What a minibinder needs against a Fibrobacter cupin

A tryptophan on a β-strand is the landmark of this site on the Cupin 2 conserved barrel domain-containing protein from Fibrobacter sp. Tyrosine, methionine and phenylalanine lie nearby, along with acidic side chains. The binder has 85 residues and meets the target with an N-terminal loop and two helices. All structures and binding effects here are computed from a model of the interface, not measured.

Target sequence: MVVQPHREFQMIGGTKRTQVAVMVIFPGEFCSSEDIEDLRSDQWFYIISGSGMAKVEHSDIKISKGSMLLVEAGERYQIISTVEQLSILNFFVPQ

Starting binder: SLIINLEDFDEEEEEEEEEEEEDILSEIYKILKKILKKLEKLKKKMKKEKKKDKDERYEYILKSLDQLSANIRNLLTVLEKMMNN

Here is the predicted structure of the unmutated complex.
Amino acid sequence: MVVQPHREFQMIGGTKRTQVAVMVIFPGEFCSSEDIEDLRSDQWFYIISGSGMAKVEHSDIKISKGSMLLVEAGERYQIISTVEQLSILNFFVPQ
Amino acid sequence: SLIINLEDFDEEEEEEEEEEEEDILSEIYKILKKILKKLEKLKKKMKKEKKKDKDERYEYILKSLDQLSANIRNLLTVLEKMMNN
Repeated sequence: MVVQPHREFQMIGGTKRTQVAVMVIFPGEFCSSEDIEDLRSDQWFYIISGSGMAKVEHSDIKISKGSMLLVEAGERYQIISTVEQLSILNFFVPQ
Repeated sequence: SLIINLEDFDEEEEEEEEEEEEDILSEIYKILKKILKKLEKLKKKMKKEKKKDKDERYEYILKSLDQLSANIRNLLTVLEKMMNN
């Protein structure tokens, strides 16, 4: 009913092999695989700024500026901003 | 999943001027160029590893980085065209 933004997300564009988006996750919020429409793509997350946690399947991974995370198609994940706002560059690579 | 830290290379900050904001395409273009530069440095560093440390995980990571680099190069070309006309 009410829109509750957990993040800002802007698709930028790309090629047939890679689409690129910018995502901002505010402190105390998250983005999850359930919020992404294209689950058949591998995703790379490059952390432009900020810090937080990535939960991928059964792993918890600390992320910060300069982290580059690959989540393979079909893996469930959650990207969480803790104290600092996360700015992330997402790459979607179709299978 | 795979996690890599790209901040281990160069900590020098030469671009500290915050002039007028550029559009988002230009900002993304600059970020992609920096990522590509860091990926090339990382791949170069990885290729200096001893042969005994070049196992299946090493090859998977290097192949994944090569694919990402190639995709970024293609993206940069597309963005250049969009920004120029």

Each trial is compared with the reference, the best design so far, beginning with the starting binder. Swaps always refer to binder residues.

Trial 1. Q: Binder L2, in the loop, lies against target L70 and shares a backbone hydrogen bond with it, while Y60 in helix 2 hydrogen-bonds to target E72. What do L2R and Y60F do together? A: They are predicted to diminish binding sharply, and the model cannot place the binder reliably. Arginine puts charge beside a nonpolar residue, and phenylalanine lacks the hydroxyl that bonds to E72. Either could be responsible.

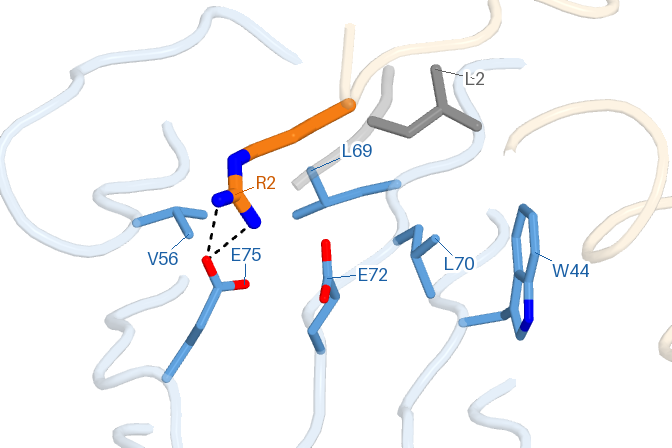
L2R near target W44, L69 and L70, with the old side chain gray, the new one orange and target residues blue. In every panel, a dashed line is a polar contact in that particular model; the description keeps to bonds found in a majority of the models.

Trial 2. Q: In helix 1, I24 touches target I12, and I35 nestles against target Y46, M68 and F91. How do I24Q and I35T fare? A: A large drop in binding is predicted, with no dependable pose. Both swaps bring polar groups to hydrophobic contacts, where shedding water is probably costly.

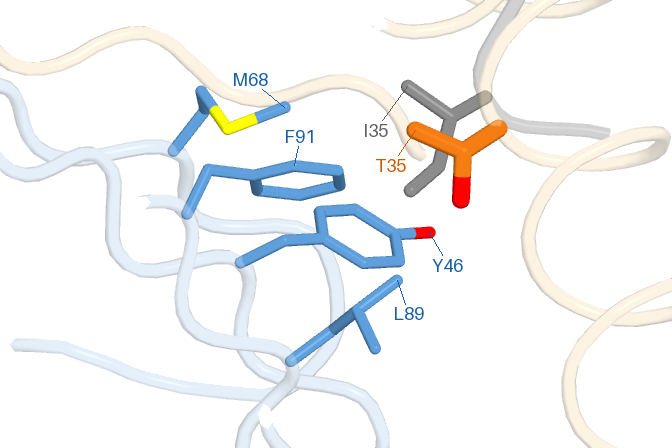
I35T with target Y46, M68, L89 and F91.

Trial 3. Q: What if I24V, at the contact with target I12, accompanies L68G, at a helix 2 leucine resting on target W44 and M68? A: The pair is predicted to diminish binding greatly, leaving the pose uncertain. Glycine removes the side chain and tends to weaken helices, making it the likelier cause, though neither swap is tested alone.

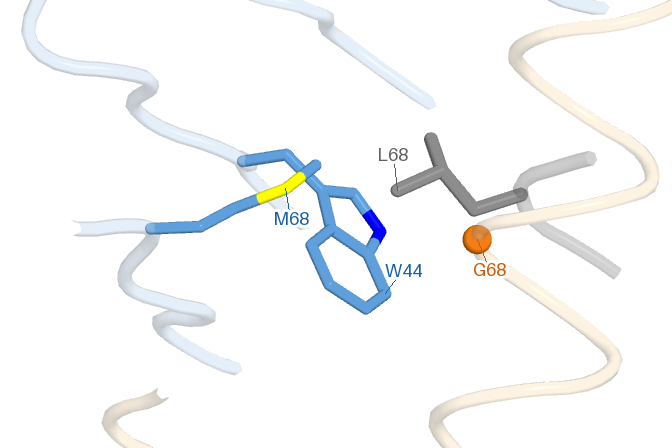
L68G with target W44 and M68.

Trial 4. Q: Binder L2 contacts target L70, and L75 in helix 2 contacts target G14, T18, V20 and F91. What follows from L2Q with L75V? A: Predicted binding falls steeply, and no convincing complex emerges. Glutamine is more polar than leucine and valine is shorter, so both may give up nonpolar packing.

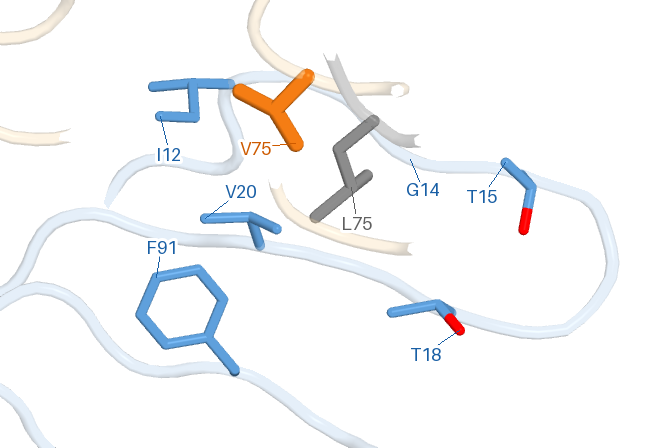
L75V with target G14, T18, V20 and F91.

Trial 5. Q: What does L2Y alone do at the loop's contact with target L70? A: It is predicted to boost binding and joins the reference. Y2 keeps the packing and backbone bond with L70 and also reaches target W44, so the larger ring plausibly covers more hydrophobic surface. Elsewhere, binder N5 bonds to the target K65 backbone and binder Y60 to target D42, while helix 1 loses touch with target L89.

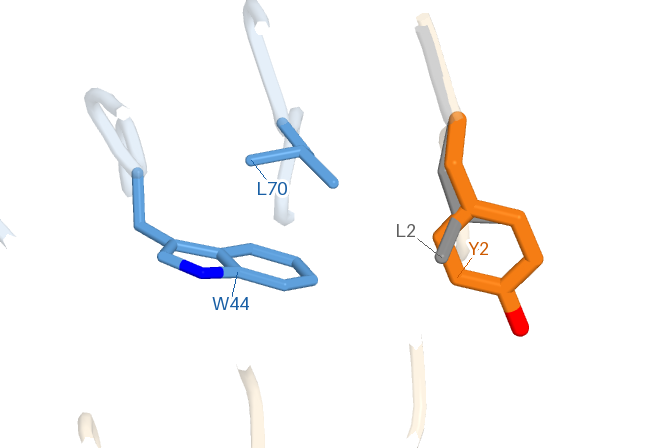
L2Y with target W44 and L70.

Trial 6. Q: Loop residue L6 leans on target Y46 and M68, and its backbone bonds to target G66. What is the effect of L6V? A: This small swap is predicted to diminish binding severely, and the binder has no trustworthy placement. Valine, shorter and branched closer to the backbone, may fail to fill the space that leucine occupies.

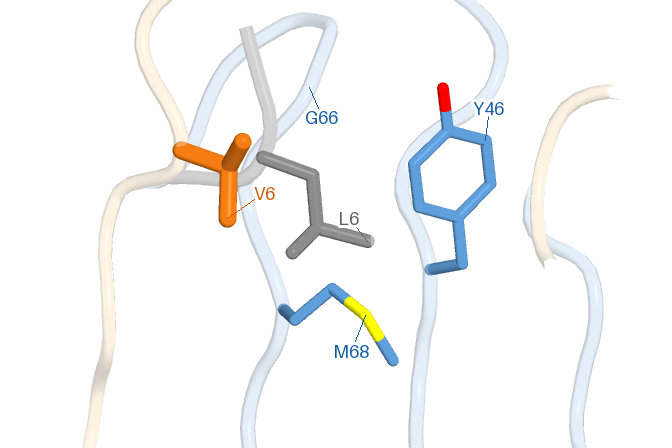
L6V with target Y46, G66 and M68.

Trial 7. Q: Binder Y60 now bonds to target D42 and touches target E72, while L65, also in helix 2, meets target W44. How do Y60L and L65Y perform? A: Binding is predicted to diminish drastically, with the pose unresolved. Leucine offers the acidic residues no polar partner, and tyrosine may crowd W44.

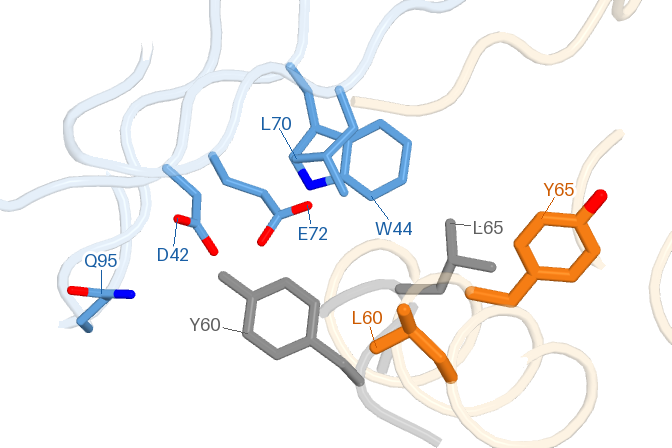
Y60L and L65Y with target D42, W44 and E72.

Trial 8. Q: With Y60 again beside target D42 and E72, and L65 on target W44, what do Y60R and L65A do? A: Together they are predicted to boost binding, and both enter the reference. R60 forms a salt bridge with E72, and A65 still touches W44. The pose shifts: binder I4 meets W44 and binder I35 packs against target M68 and F91, while Y2 draws away from W44 and L70. Charge pairing and extra room at W44 may both help, but their shares cannot be separated.

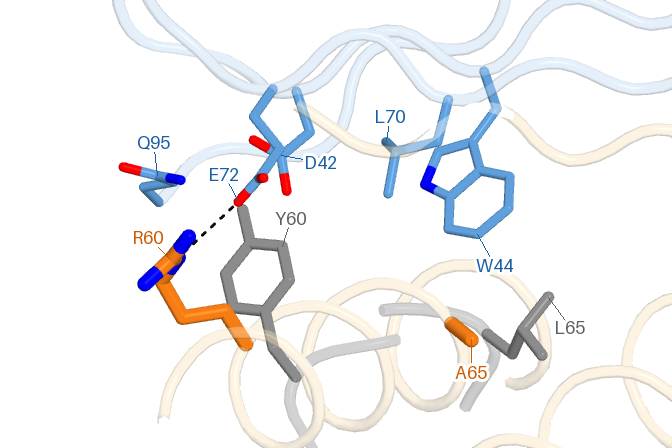
Y60R and L65A with target D42, W44 and E72.

Trial 9. Q: Loop residue I4 now rests on target W44. Does I4V matter? A: Predicted binding is essentially unchanged, so the reference stands. V4 only grazes target M68, L69 and L70, but binder I3 gains contact with target V56 and S59, perhaps compensating.

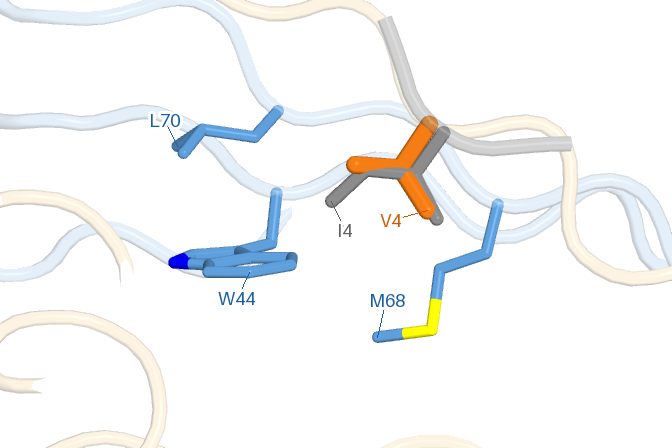
I4V with target W44, M68 and L70.

Trial 10. Q: In helix 1, I31 lies against target Y46. What comes of I31E? A: The swap is predicted to diminish binding. E31 still touches Y46 and adds a hydrogen bond to it, while binder I4 leaves target W44. The new bond probably does not repay the cost of placing a charge in nonpolar surroundings.

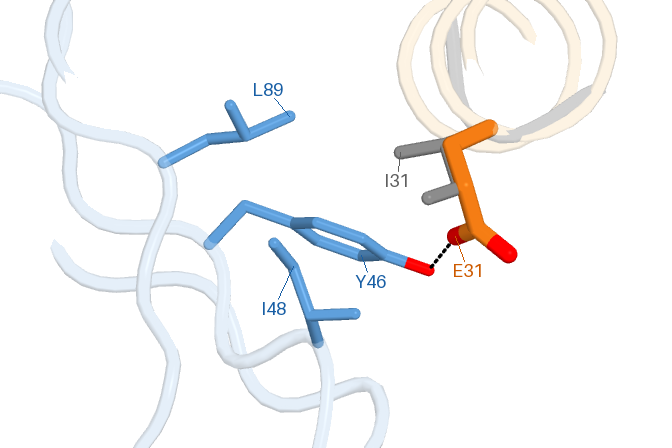
I31E with target Y46, I48 and L89.

Trial 11. Q: K43 in helix 1 has no lasting target contact, whereas N71 in helix 2 touches and hydrogen-bonds to target T18. What do K43M and N71V bring? A: Diminished binding is predicted. M43 stays clear of the target, V71 touches T18 without the hydrogen bond, and binder I4 loses target W44. The missing bond may matter, but K43M could also act indirectly.

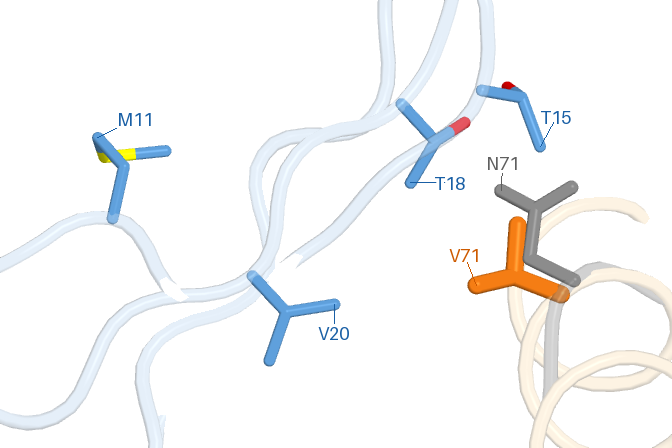
N71V with target T15, T18 and V20.

Trial 12. Q: N74 in helix 2 makes no consistent contact with the target. What happens with N74R? A: It is predicted to leave binding about level. R74 comes near target R17, the pose shifts, and binder I4 parts from target W44. Like charges repel, but these flexible side chains may be exposed enough to tolerate each other.

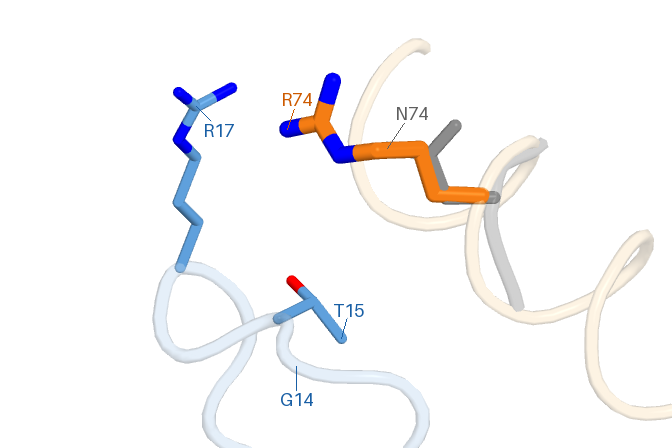
N74R with target G14, T15 and R17.

Trial 13. Q: Binder I35 sits against target Y46, M68 and F91, and L75 now only brushes target V20. What is the result of I35V with L75T? A: The combination is predicted to diminish binding. V35 keeps the same partners, and T75 touches target I12. Smaller side chains may pack less fully, though the contacts do not identify a cause.

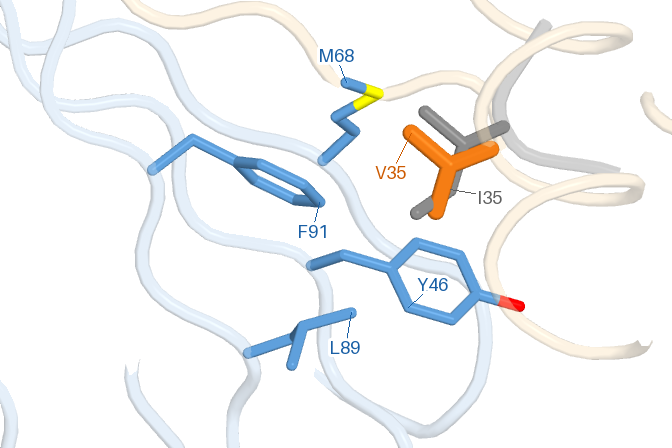
I35V with target Y46, M68 and F91.

Trial 14. Q: I72 in helix 2 contacts target F91. How does I72V compare? A: The prediction shows little change in binding. V72 scarcely reaches F91, suggesting that this contact can be loosened at little cost.

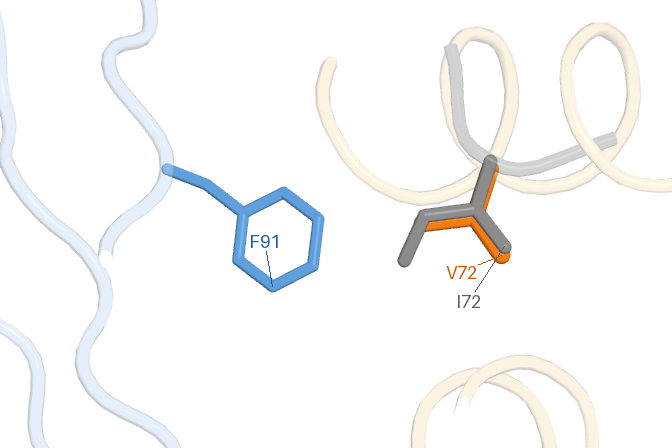
I72V with target F91.

Trial 15. Q: Binder Y2 now just skims target L69 and L70, as L75 does target V20. What do Y2F and L75T achieve? A: They are predicted to diminish binding. F2 packs against target W44 and L70 and makes the backbone bond to L70, while T75 meets V20. However, binder I4 loses W44, and binder I35 loses target M68 and F91. L75T is shared with trial 13, which casts suspicion on it without isolating it.

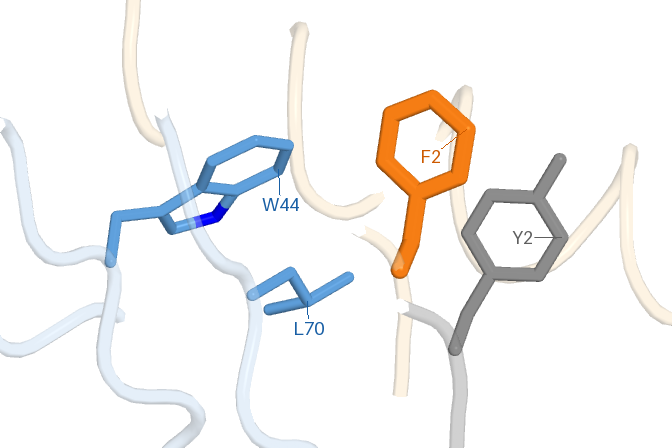
Y2F with target W44 and L70.

Trial 16. Q: Loop residue E7 hydrogen-bonds to target S64, and binder I31 rests on target Y46. Where do E7L and I31Q lead? A: Predicted binding diminishes. In a shifted pose, L7 hardly touches target V20 and Q31 hardly touches Y46. Binder S1, I3 and I4 lose their contacts with target E75, I61 and W44, respectively. Removing the S64 bond and making position 31 polar may both loosen the fit.

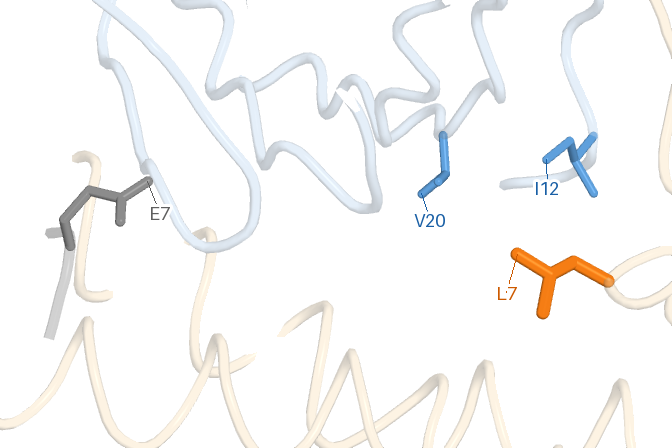
E7L with target I12 and V20, the old binder laid onto the new pose.

Trial 17. Q: Binder A65 touches target W44. What does A65I do there? A: It is predicted to diminish binding. I65 still meets W44, but the pose shifts, separating binder S1 from target E75 and binder I4 from W44, although binder R57 gains a salt bridge to target E72. Extra bulk probably displaces the binder, which also fits trials 7 and 8.

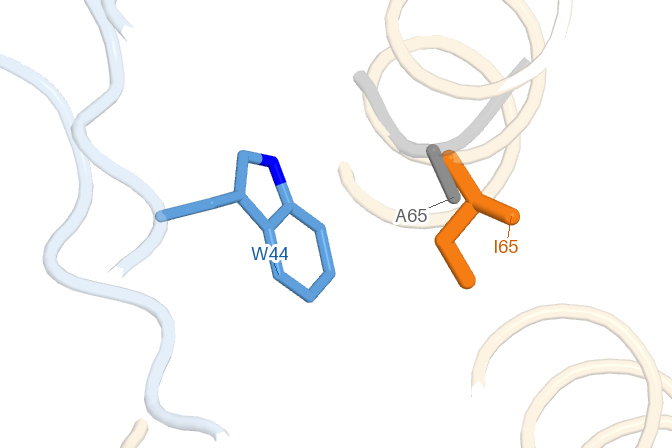
A65I with target W44.

Trial 18. Q: How does I4F affect the loop residue lying on target W44? A: Binding is predicted to hold roughly steady. F4 also rests on W44. Given the similar result with valine, this position seems to accept nonpolar side chains of varied size.

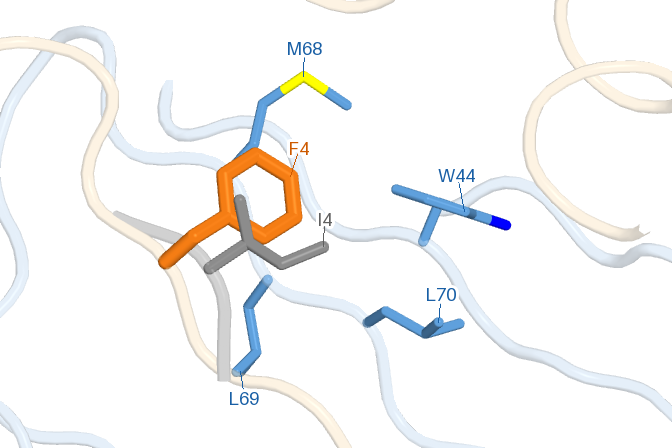
I4F with target W44, M68 and L70.

Trial 19. Q: K34 in helix 1 lightly touches target Y46, and binder N71 hydrogen-bonds to target T18. What do K34F and N71V do together? A: No clear change in binding is predicted. F34 packs against Y46, and V71 touches T18 without the bond. The loop gains contact with target K65, G66 and L70, while binder I4, I35 and K38 lose target W44, M68 and Y46, respectively. Gains may offset losses, or N71V may cost little even in trial 11.

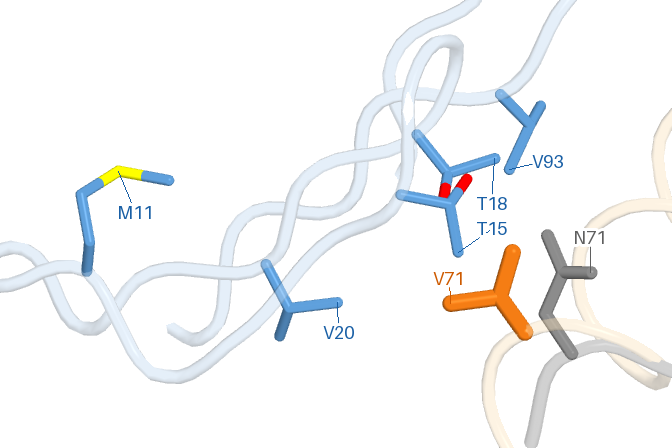
N71V with target T15, T18 and V20.

The best design overall is the reference from trial 8, carrying L2Y, Y60R and L65A. It is predicted to bind far better than the start, with a confidently modelled interface.

Final binder: SYIINLEDFDEEEEEEEEEEEEDILSEIYKILKKILKKLEKLKKKMKKEKKKDKDERYERILKSADQLSANIRNLLTVLEKMMNN

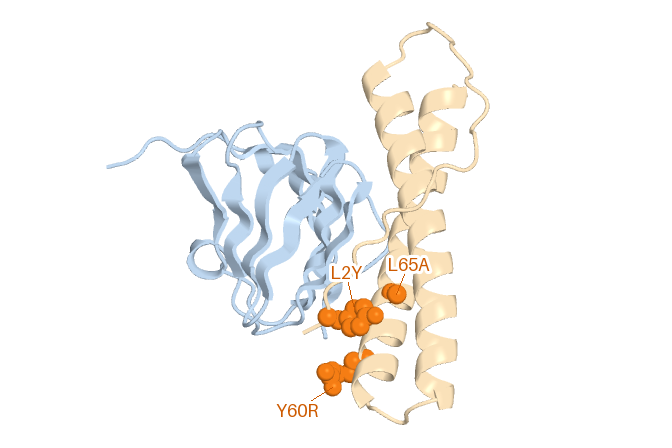
The final complex, with the target pale blue, the binder pale orange and side chains that differ from the start as orange spheres.

The predictions favor nonpolar cover over target W44, Y46, M68 and F91, supplied largely by binder I31, L32, I35, L39, L42 and L68. They favor a small residue at binder position 65, beside W44, and arginine at 60 to pair with target E72, though these gains appear only together. In the loop they prefer tyrosine to leucine at 2, and leucine to valine at 6. Hydrogen bonds from binder S1, E7, S64 and N71 border the core, while positions 4, 72 and 74 tolerate the swaps tried.

The predictions most directly discourage shortening binder L6, adding a negative charge at 31 and enlarging A65. On the weaker evidence of paired swaps, they also disfavor polar or charged residues in place of the nonpolar ones at 2, 24 and 35, a nonpolar residue at 60, glycine at 68 and smaller side chains at 75.